# Side-chain replacements in a minibinder against FliW

The target is the flagellar assembly factor FliW from Micromonosporaceae.

Target sequence: MPSVKTRSEKAVENAEMAAADLEIPVLEFVSPMPGFPGHRQFVLVRVHEEGVLYALTSVSDPDLRFLVVPPGPFFLNYEPEIDDESLSALGASESDAGNLAILLVVTAGDTAGSSTANLMAPIIVNESNRTACQLVLGGDWPIRAVLMPAA

Starting minibinder sequence: MLTFRIPLWEGEEFHVTVFVRDGRVYVQVNGFRIPLPMSVEAFRSIKSEEEREEFRRYLRENLRKFFRRQRRLVREALEELLSDPESREFLRR

In silico complex, binder last:
């Protein structure tokens, strides 16, 4: 009996997904984030060991940091359009557009449950060359979308 | 590369892409990339329509579990940060 197909099916059936070990590349922002013109290099560090909450911390000023999350677990219909100028600035081809990572800046509320994410200005990351930019979208995306609705 | 439309929540369907990069299998959805704990060989062996549908169900169940877990972990992390006065000052501005 060929075990290759059985092994493949077992691997698929028994596998569990885990957050990536996205360790710290220095990210080069191809243009500064609005309001922070002197800061182009940031380090992305996981806040908790198994979660997807990260701190994006300026290399030149460790007191300047943003909390960020990927949209997937929180905003299931979030598919922002990335314009050609931004793709070019990130060194991405049209075939790479779906392979870029997205991070949303989190603003903590008085509680975790009142915390929000900025869906209007995602940070787009090209992991292959470690570049990033914050893209201000032209649609009606909220600036303060509730990150964790009740339940 | 395989692409699926998967209903993850309340009947909403998502484009879910699975591909190989640097010798690892990844799933991508909503700009979020997750390494899939399966070998490249196992991924490449998925060929029949029945195998694809089984894989689609695997993705649906495990993405839902993963997203629920990540929501909980992020809540816990934010609660911890908000409980620390120095961290709270940073988070408020």
């Amino acid at each position: 009996m060929p075990s290759v197909k059985t092994r493949s099916e077992k691997a698929v059936e028994n596998a569990e997904m885990a957050a990536a070990d996205l360790e710290i590349p220095v990210l080069e922002f191809v243009s500064p984030m609005p309001g922070f013109p002197g800061h182009r290099q940031f380090v992305l560090v996981r806040v908790h060991e198994e979660g997807v909450l990260y701190a994006l911390t300026s290399v030149s000023d460790p007191d300047l940091r943003f909390l960020v999350v990927p949209p997937g677990p929180f905003f299931l219909n979030y598919e922002p359009e990335i314009d050609d100028e931004s793709l070019s600035a990130l060194g991405a081809s049209e075939s790479d557009a779906g392979n870029l990572a997205i991070l949303l800046v989190v603003t903590a509320g008085d509680t975790a449950g009142s915390s929000t994410a900025n869906l209007m200005a995602p940070i787009i990351v090209n992991e292959s060359n470690r570049t990033a930019c914050q893209l201000v979208l032209g649609g009606d995306w909220p600036i303060r979308a509730v990150l964790m609705p009740a339940a | 590369m395989l692409t699926f439309r998967i209903p993850l929540w309340e009947g909403e369907e998502f484009h879910v892409t699975v591909f190989v990069r640097d010798g690892r299998v990844y799933v991508q959805v909503n700009g979020f990339r997750i390494p899939l704990p399966m070998s490249v060989e196992a991924f490449r062996s998925i060929k029949s329509e029945e195998e694809r549908e089984e894989f689609r169900r695997y993705l649906r169940e495990n993405l839902r579990k993963f997203f629920r877990r990540q929501r909980r972990l992020v809540r816990e992390a934010l609660e911890e940060l908000l409980s620390d006065p120095e961290s709270r000052e940073f988070l408020r501005r």

Every gain, loss and neutral result described here is a computational estimate, as is every structure, and none is a measurement.

## Round 1: F66Y+R75W

Both replacements are in helix 2 of the starting design, our first template. Binder F66 rests against the target's M17, A18 and A19, while binder R75 touches target M148.

The pair leaves predicted binding about where it was, so the template stays. Y66 keeps only target A19, whereas W75 adds target A112 and G113 to M148. A loss at one site may offset a gain at the other, or neither may matter much.

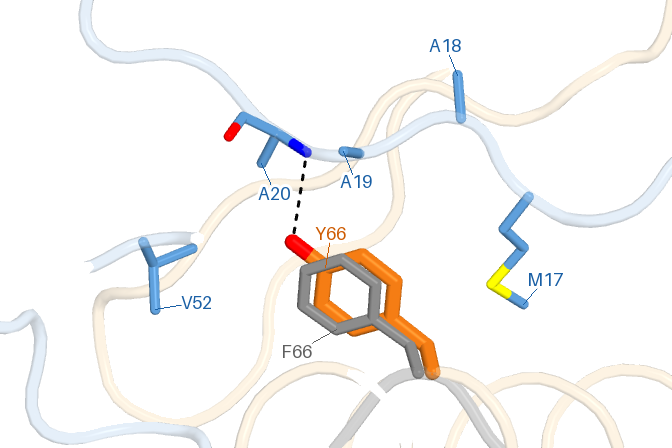
F66Y beside target M17, A18, A19, A20 and V52, with the old side chain in gray, the new one in orange and target residues in blue. Each close-up shows one of several predicted models, with close polar atoms joined by dashes; some don't hold up in repeat predictions, and the text doesn't count them.

## Round 2: F67L

The binder's F67, also in helix 2, lies against a target loop at G72, P73 and L76.

With leucine here, the design is neither a better nor a poorer predicted binder, and phenylalanine stays. The smaller side chain reaches only target P73, which suggests that the ring's wider coverage is dispensable as long as a hydrophobic group remains.

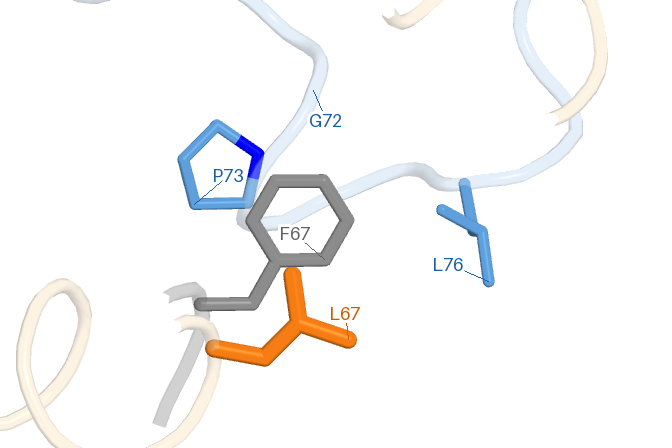
F67L with target G72, P73 and L76.

## Round 3: Q28N+N62R

In binder strand 3, Q28 hydrogen-bonds to the backbone of target G98. In helix 2, N62 leans on target M17.

The result is a comparable predicted binder, and neither replacement is kept. N28 makes the same hydrogen bond despite being shorter. R62 still touches target M17 and also bonds to the backbone of target E13. Tethering a long, flexible arginine may cost about as much as that bond returns.

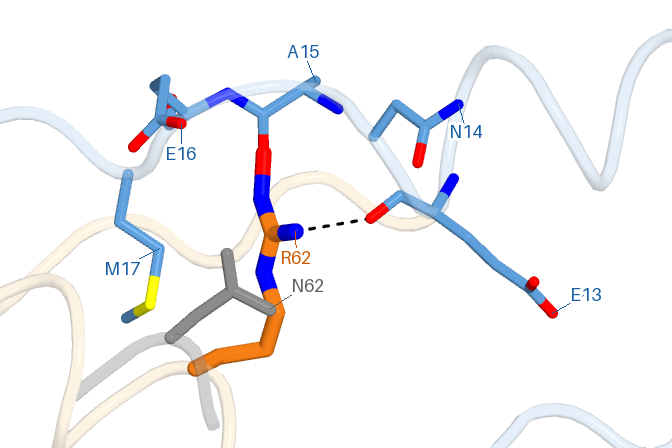
N62R alongside the target stretch from E13 to M17.

## Round 4: F90W

F90 sits in the binder's helix 3, where its ring meets R65 on a target strand.

Tryptophan makes the design a better predicted binder, and W90 enters the template. It keeps target R65 and extends to target L67, while binder N30 gains a hydrogen bond to the backbone of target Y78. The larger indole probably helps by spanning the arginine and leucine, which project from the same face of their strand.

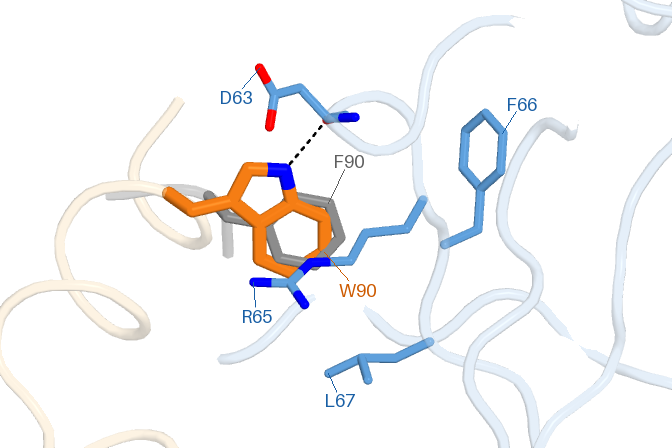
F90W with target D63, R65, F66 and L67.

## Round 5: L63F

L63, in helix 2, is among the binder side chains gathered around target M17.

Predicted binding is much the same as for the W90 template, so leucine is retained. F63 touches the same methionine and finds no further partner. Elsewhere, packing around target L76 grows, but binder R92 loses a salt bridge to target D110. Either hydrophobic side chain seems adequate beside the methionine.

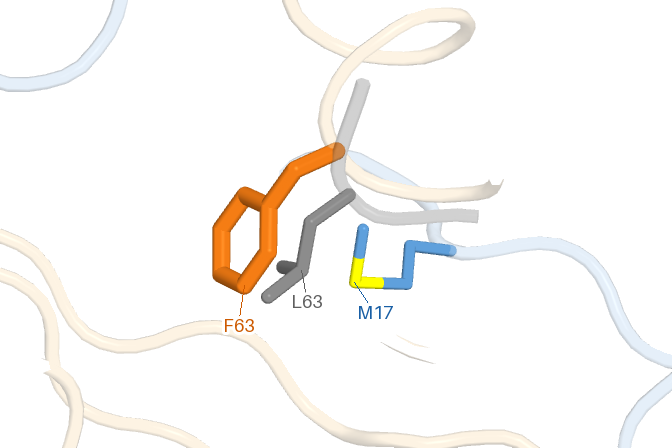
L63F next to target M17.

## Round 6: S45D

S45, in binder helix 1, only grazes the target's K10.

Aspartate gives an equivalent predicted binder and is not carried forward. D45 has no lasting contact with the target. A negative charge near a lysine can look attractive, but no steady salt bridge forms, perhaps because both groups are well served by water at this edge.

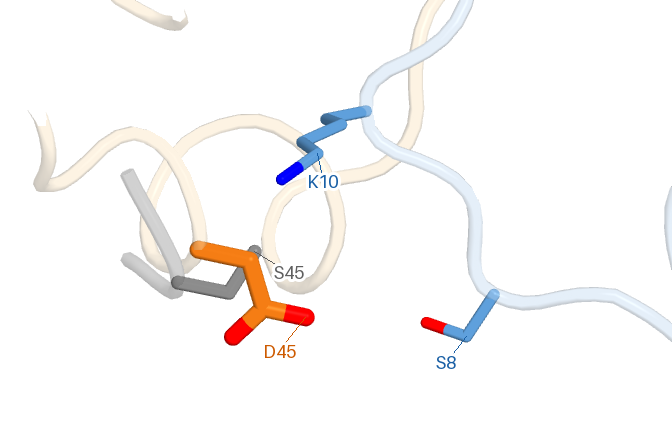
S45D near target S8 and K10.

## Round 7: F14V

The ring of F14, on binder strand 2, lies against target L76.

This variant is a better predicted binder, so V14 joins W90 in the template. Valine still touches target L76, and binder L8 now does too. Binder N30 gains a hydrogen bond to the backbone of target L76 and loses the one to Y78, while binder G31 forms a backbone hydrogen bond with target I102. Valine suits strands, and its smaller size may let the neighboring residues settle against the target.

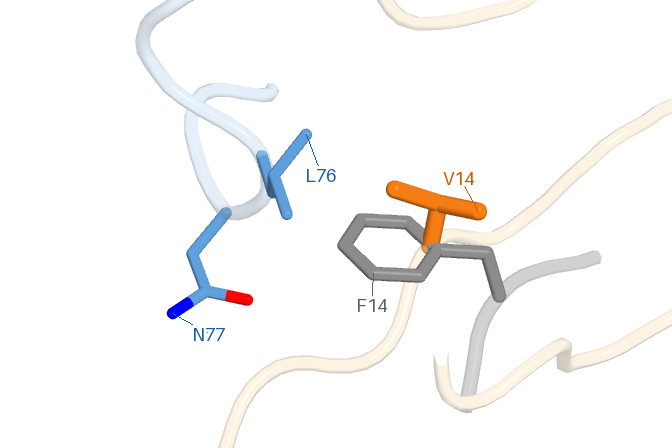
F14V with target L76 and N77.

## Round 8: N30P+L91A

N30, in a binder loop, hydrogen-bonds to the backbone of target F75 and L76. L91, in helix 3, contacts target L67 and A108.

Together the replacements yield a better predicted binder, and both pass into the template. P30 gives up the asparagine's hydrogen bonds and rests on target E79, while A91 makes a backbone hydrogen bond with target A108. Binder L82 and R92 also come against A108, though some contacts disappear, including that of binder V14 with target L76.

Proline may stiffen the loop, and alanine may let helix 3 approach more closely. Neither is tested alone, so the credit cannot be divided.

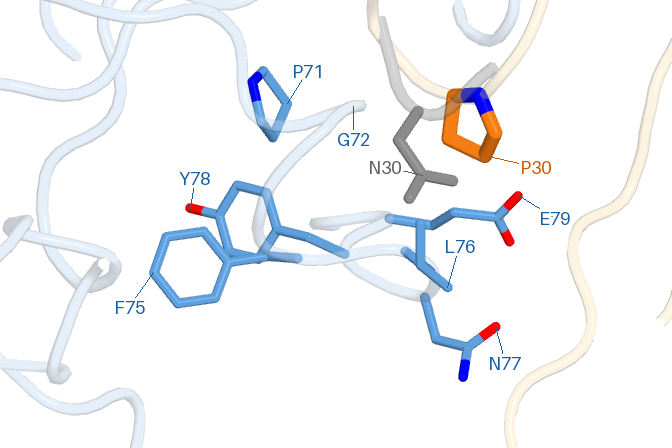
N30P beside target P71, G72 and the stretch from F75 to E79.

## Round 9: Q28T

In the current template, binder Q28 just brushes target G98 and N99.

Threonine makes no appreciable difference to predicted binding, and the template is unchanged. T28 has only a marginal contact with target G98, and nearby binder P30 shifts from target E79 toward G72 and L76. Together with the asparagine in round 3, this suggests that position 28 contributes little.

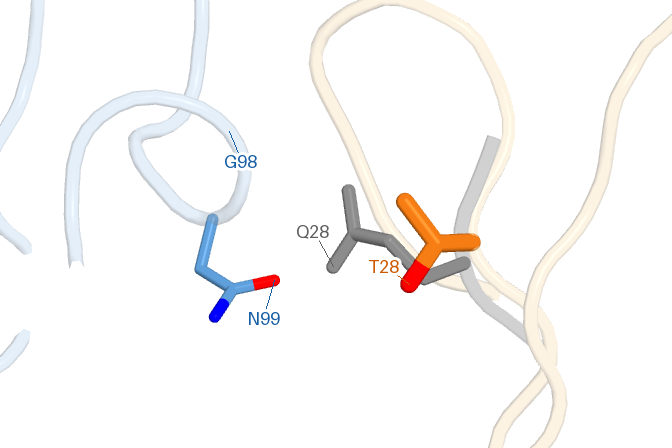
Q28T near target G98 and N99.

## Round 10: V27R+A91Y

V27, on binder strand 3, touches target M17. Binder A91 is hydrogen-bonded through its backbone to target A108.

The design is a far poorer predicted binder, and both replacements are dropped. R27 makes no stable target contact, binder I34 and L36 lose target M17, and binder P35 loses target A20. Y91 keeps the backbone bond and adds contact with target R65 and L67.

The losses suggest that a charged arginine disrupts the hydrophobic cluster around the methionine. The bulky tyrosine could also displace helix 3, however, and this pair does not separate the effects.

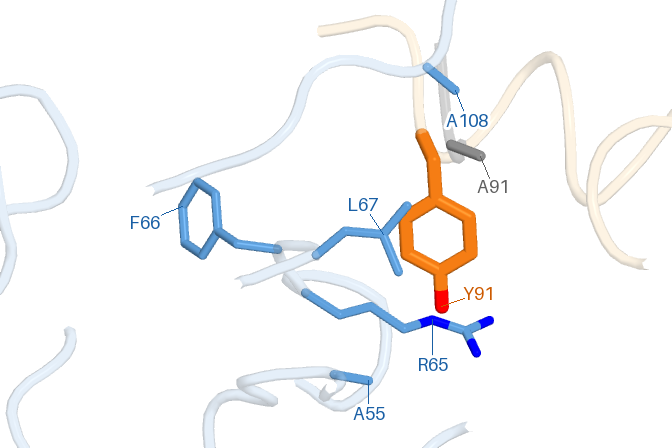
A91Y with target A55, R65, F66, L67 and A108.

## Round 11: Y58Q

Y58, in binder helix 2, covers V12 in a helix near the target's N terminus.

As a predicted binder, the glutamine variant is level with the template, which keeps tyrosine. Q58 still touches target V12 and hydrogen-bonds to its backbone, and binder F55 now reaches that valine too. These contacts may make up for the missing ring.

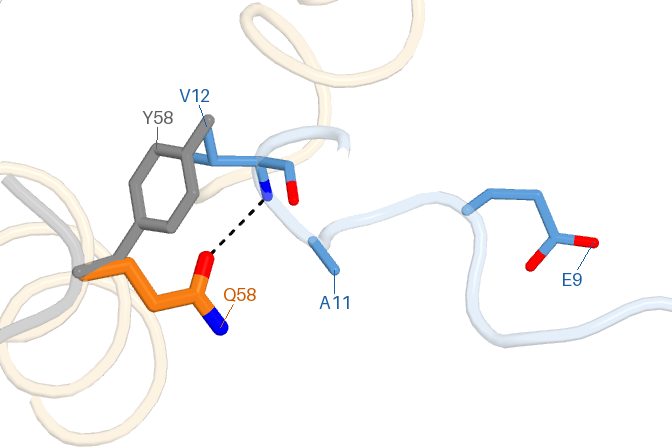
Y58Q with target E9, A11 and V12.

## Round 12: R71K+L78Y

Both positions belong to binder helix 2. R71 hydrogen-bonds to the backbone of target P73 and lies along target F74, while L78 nestles against target L53 and A112.

A much poorer predicted binder results, and the template stands. K71 keeps the contact with F74 but loses the hydrogen bond. Y78 retains leucine's partners and adds target L67, V106, A108, S115 and M148. Meanwhile, binder L82 and R92 lose their packing against target A108 and D110, respectively.

More contacts need not mean a better fit: tyrosine may crowd the site or bury its hydroxyl without a partner. The lost arginine hydrogen bond could matter as well, so neither replacement can take the blame alone.

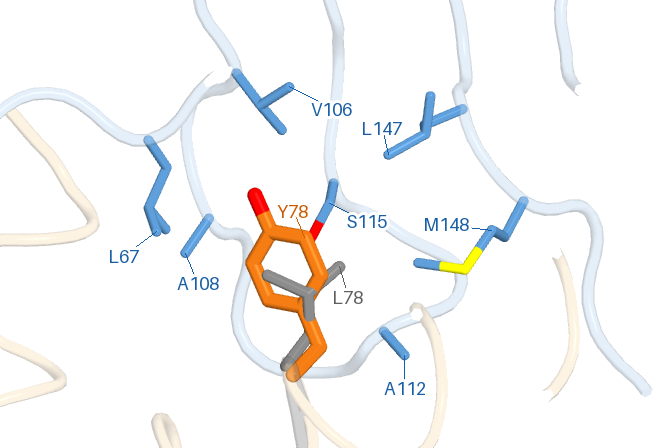
L78Y among target L67, V106, A108, A112, S115, L147 and M148.

## Round 13: F66L+L73E

Along binder helix 2, F66 covers target M17, A18 and A19, and L73 meets target E50 and G51.

This design is about as good a predicted binder as the template and is not adopted. L66 has no persistent target contact, and E73 touches only target G51. The contacts do not readily explain why these losses cost so little, although binder V14 does regain target L76.

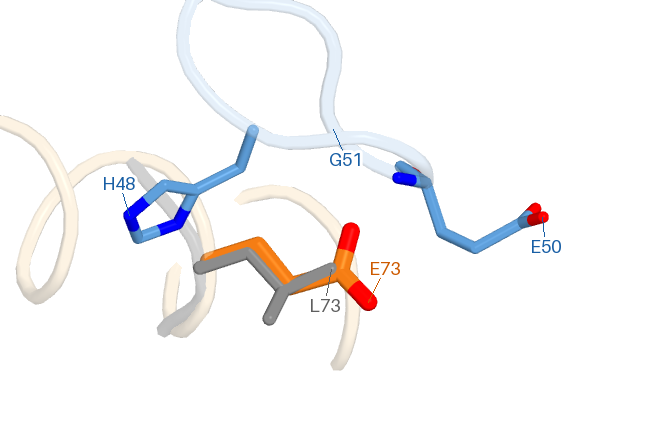
L73E with target H48, E50 and G51.

## Round 14: P37D+S45G

P37, in a binder loop, lies across target A15, E16 and M17. Binder S45 now makes glancing contact with target S8.

Predicted binding holds steady, and the template keeps its residues. D37 trades the proline's packing for a backbone hydrogen bond with target E16, and G45 has no regular partner. The trade may be roughly even, and position 45 again appears unimportant.

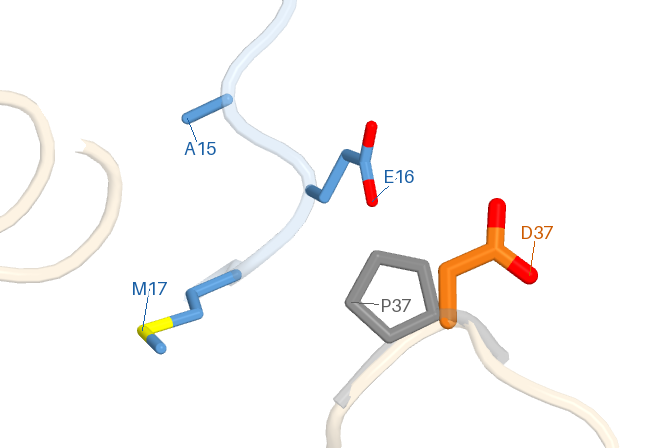
P37D beside target A15, E16 and M17.

## Round 15: F55K

F55 lies in binder helix 2 and has no consistent contact with the target in the template.

The lysine variant is a similar predicted binder and is set aside. K55 does not engage the target either, although contacts shift around binder V27, P30 and P37. The position probably lies too far from the interface for its charge to count.

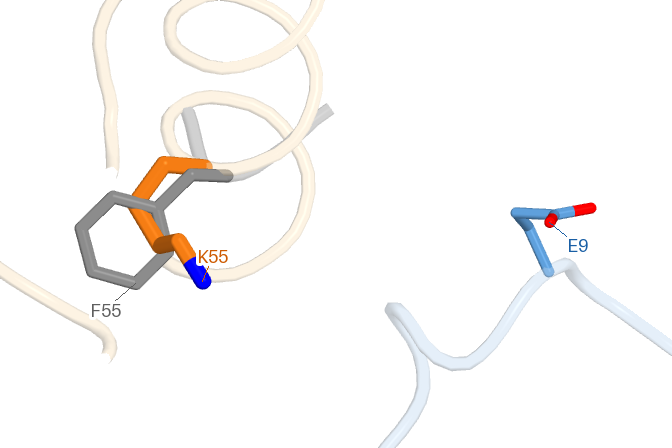
F55K near target E9.

## Round 16: T17I

The binder's T17, on strand 2, sits clear of the target.

Isoleucine makes the design no better or poorer as a predicted binder, so threonine remains. I17 is also out of contact. Both side chains are beta-branched and suit a strand, which likely explains why the exchange is tolerated.

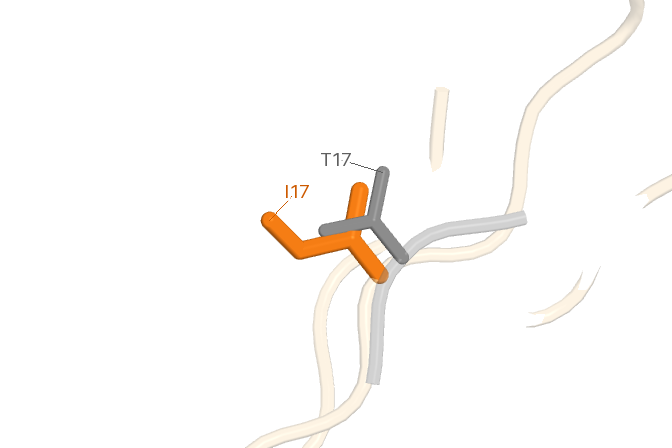
T17I on the binder, with no target residue close enough to be drawn.

## The top-ranked design: F14V+N30P+F90W+L91A

The best design overall is the template from round 8. It is a far better predicted binder than the starting design, and its interface is modelled with confidence.

Final sequence: MLTFRIPLWEGEEVHVTVFVRDGRVYVQVPGFRIPLPMSVEAFRSIKSEEEREEFRRYLRENLRKFFRRQRRLVREALEELLSDPESREWARR

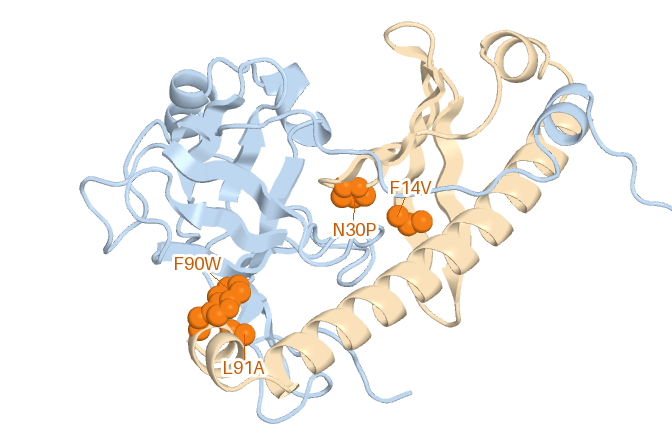
The whole final complex, with the target in pale blue, the binder in pale orange and the side chains of F14V, N30P, F90W and L91A as orange spheres.

## What FliW wants from a binder

The predictions favor a largely hydrophobic interface built along binder helix 2. Its V74, L78, L81 and L82 meet target residues including L53, L67, V69 and A112. Binder Q70 and R71 supply hydrogen bonds to the target backbone, and binder R33 and R69 form salt bridges with target E127 and E50, respectively. Binder F32 covers the target loop around P70, while the nonpolar V27, I34, L36 and L63 surround target M17. Many of these positions are never varied, so their roles rest on the modelled contacts.

The clearest preferences on the binder are tryptophan at 90, spanning target R65 and L67, and a compact valine at 14. Proline at 30 and alanine at 91 are favored as a pair. Binder positions 17, 28, 37, 45, 55, 58, 62, 63, 66, 67, 73 and 75 accept the replacements tried, some only tested in pairs, without a predicted benefit.

The combinations to avoid are V27R+A91Y and R71K+L78Y. Read cautiously, the predictions favor keeping binder position 27 nonpolar, 91 small, 71 an arginine and 78 about the size of leucine, even where a larger side chain would touch more of the target.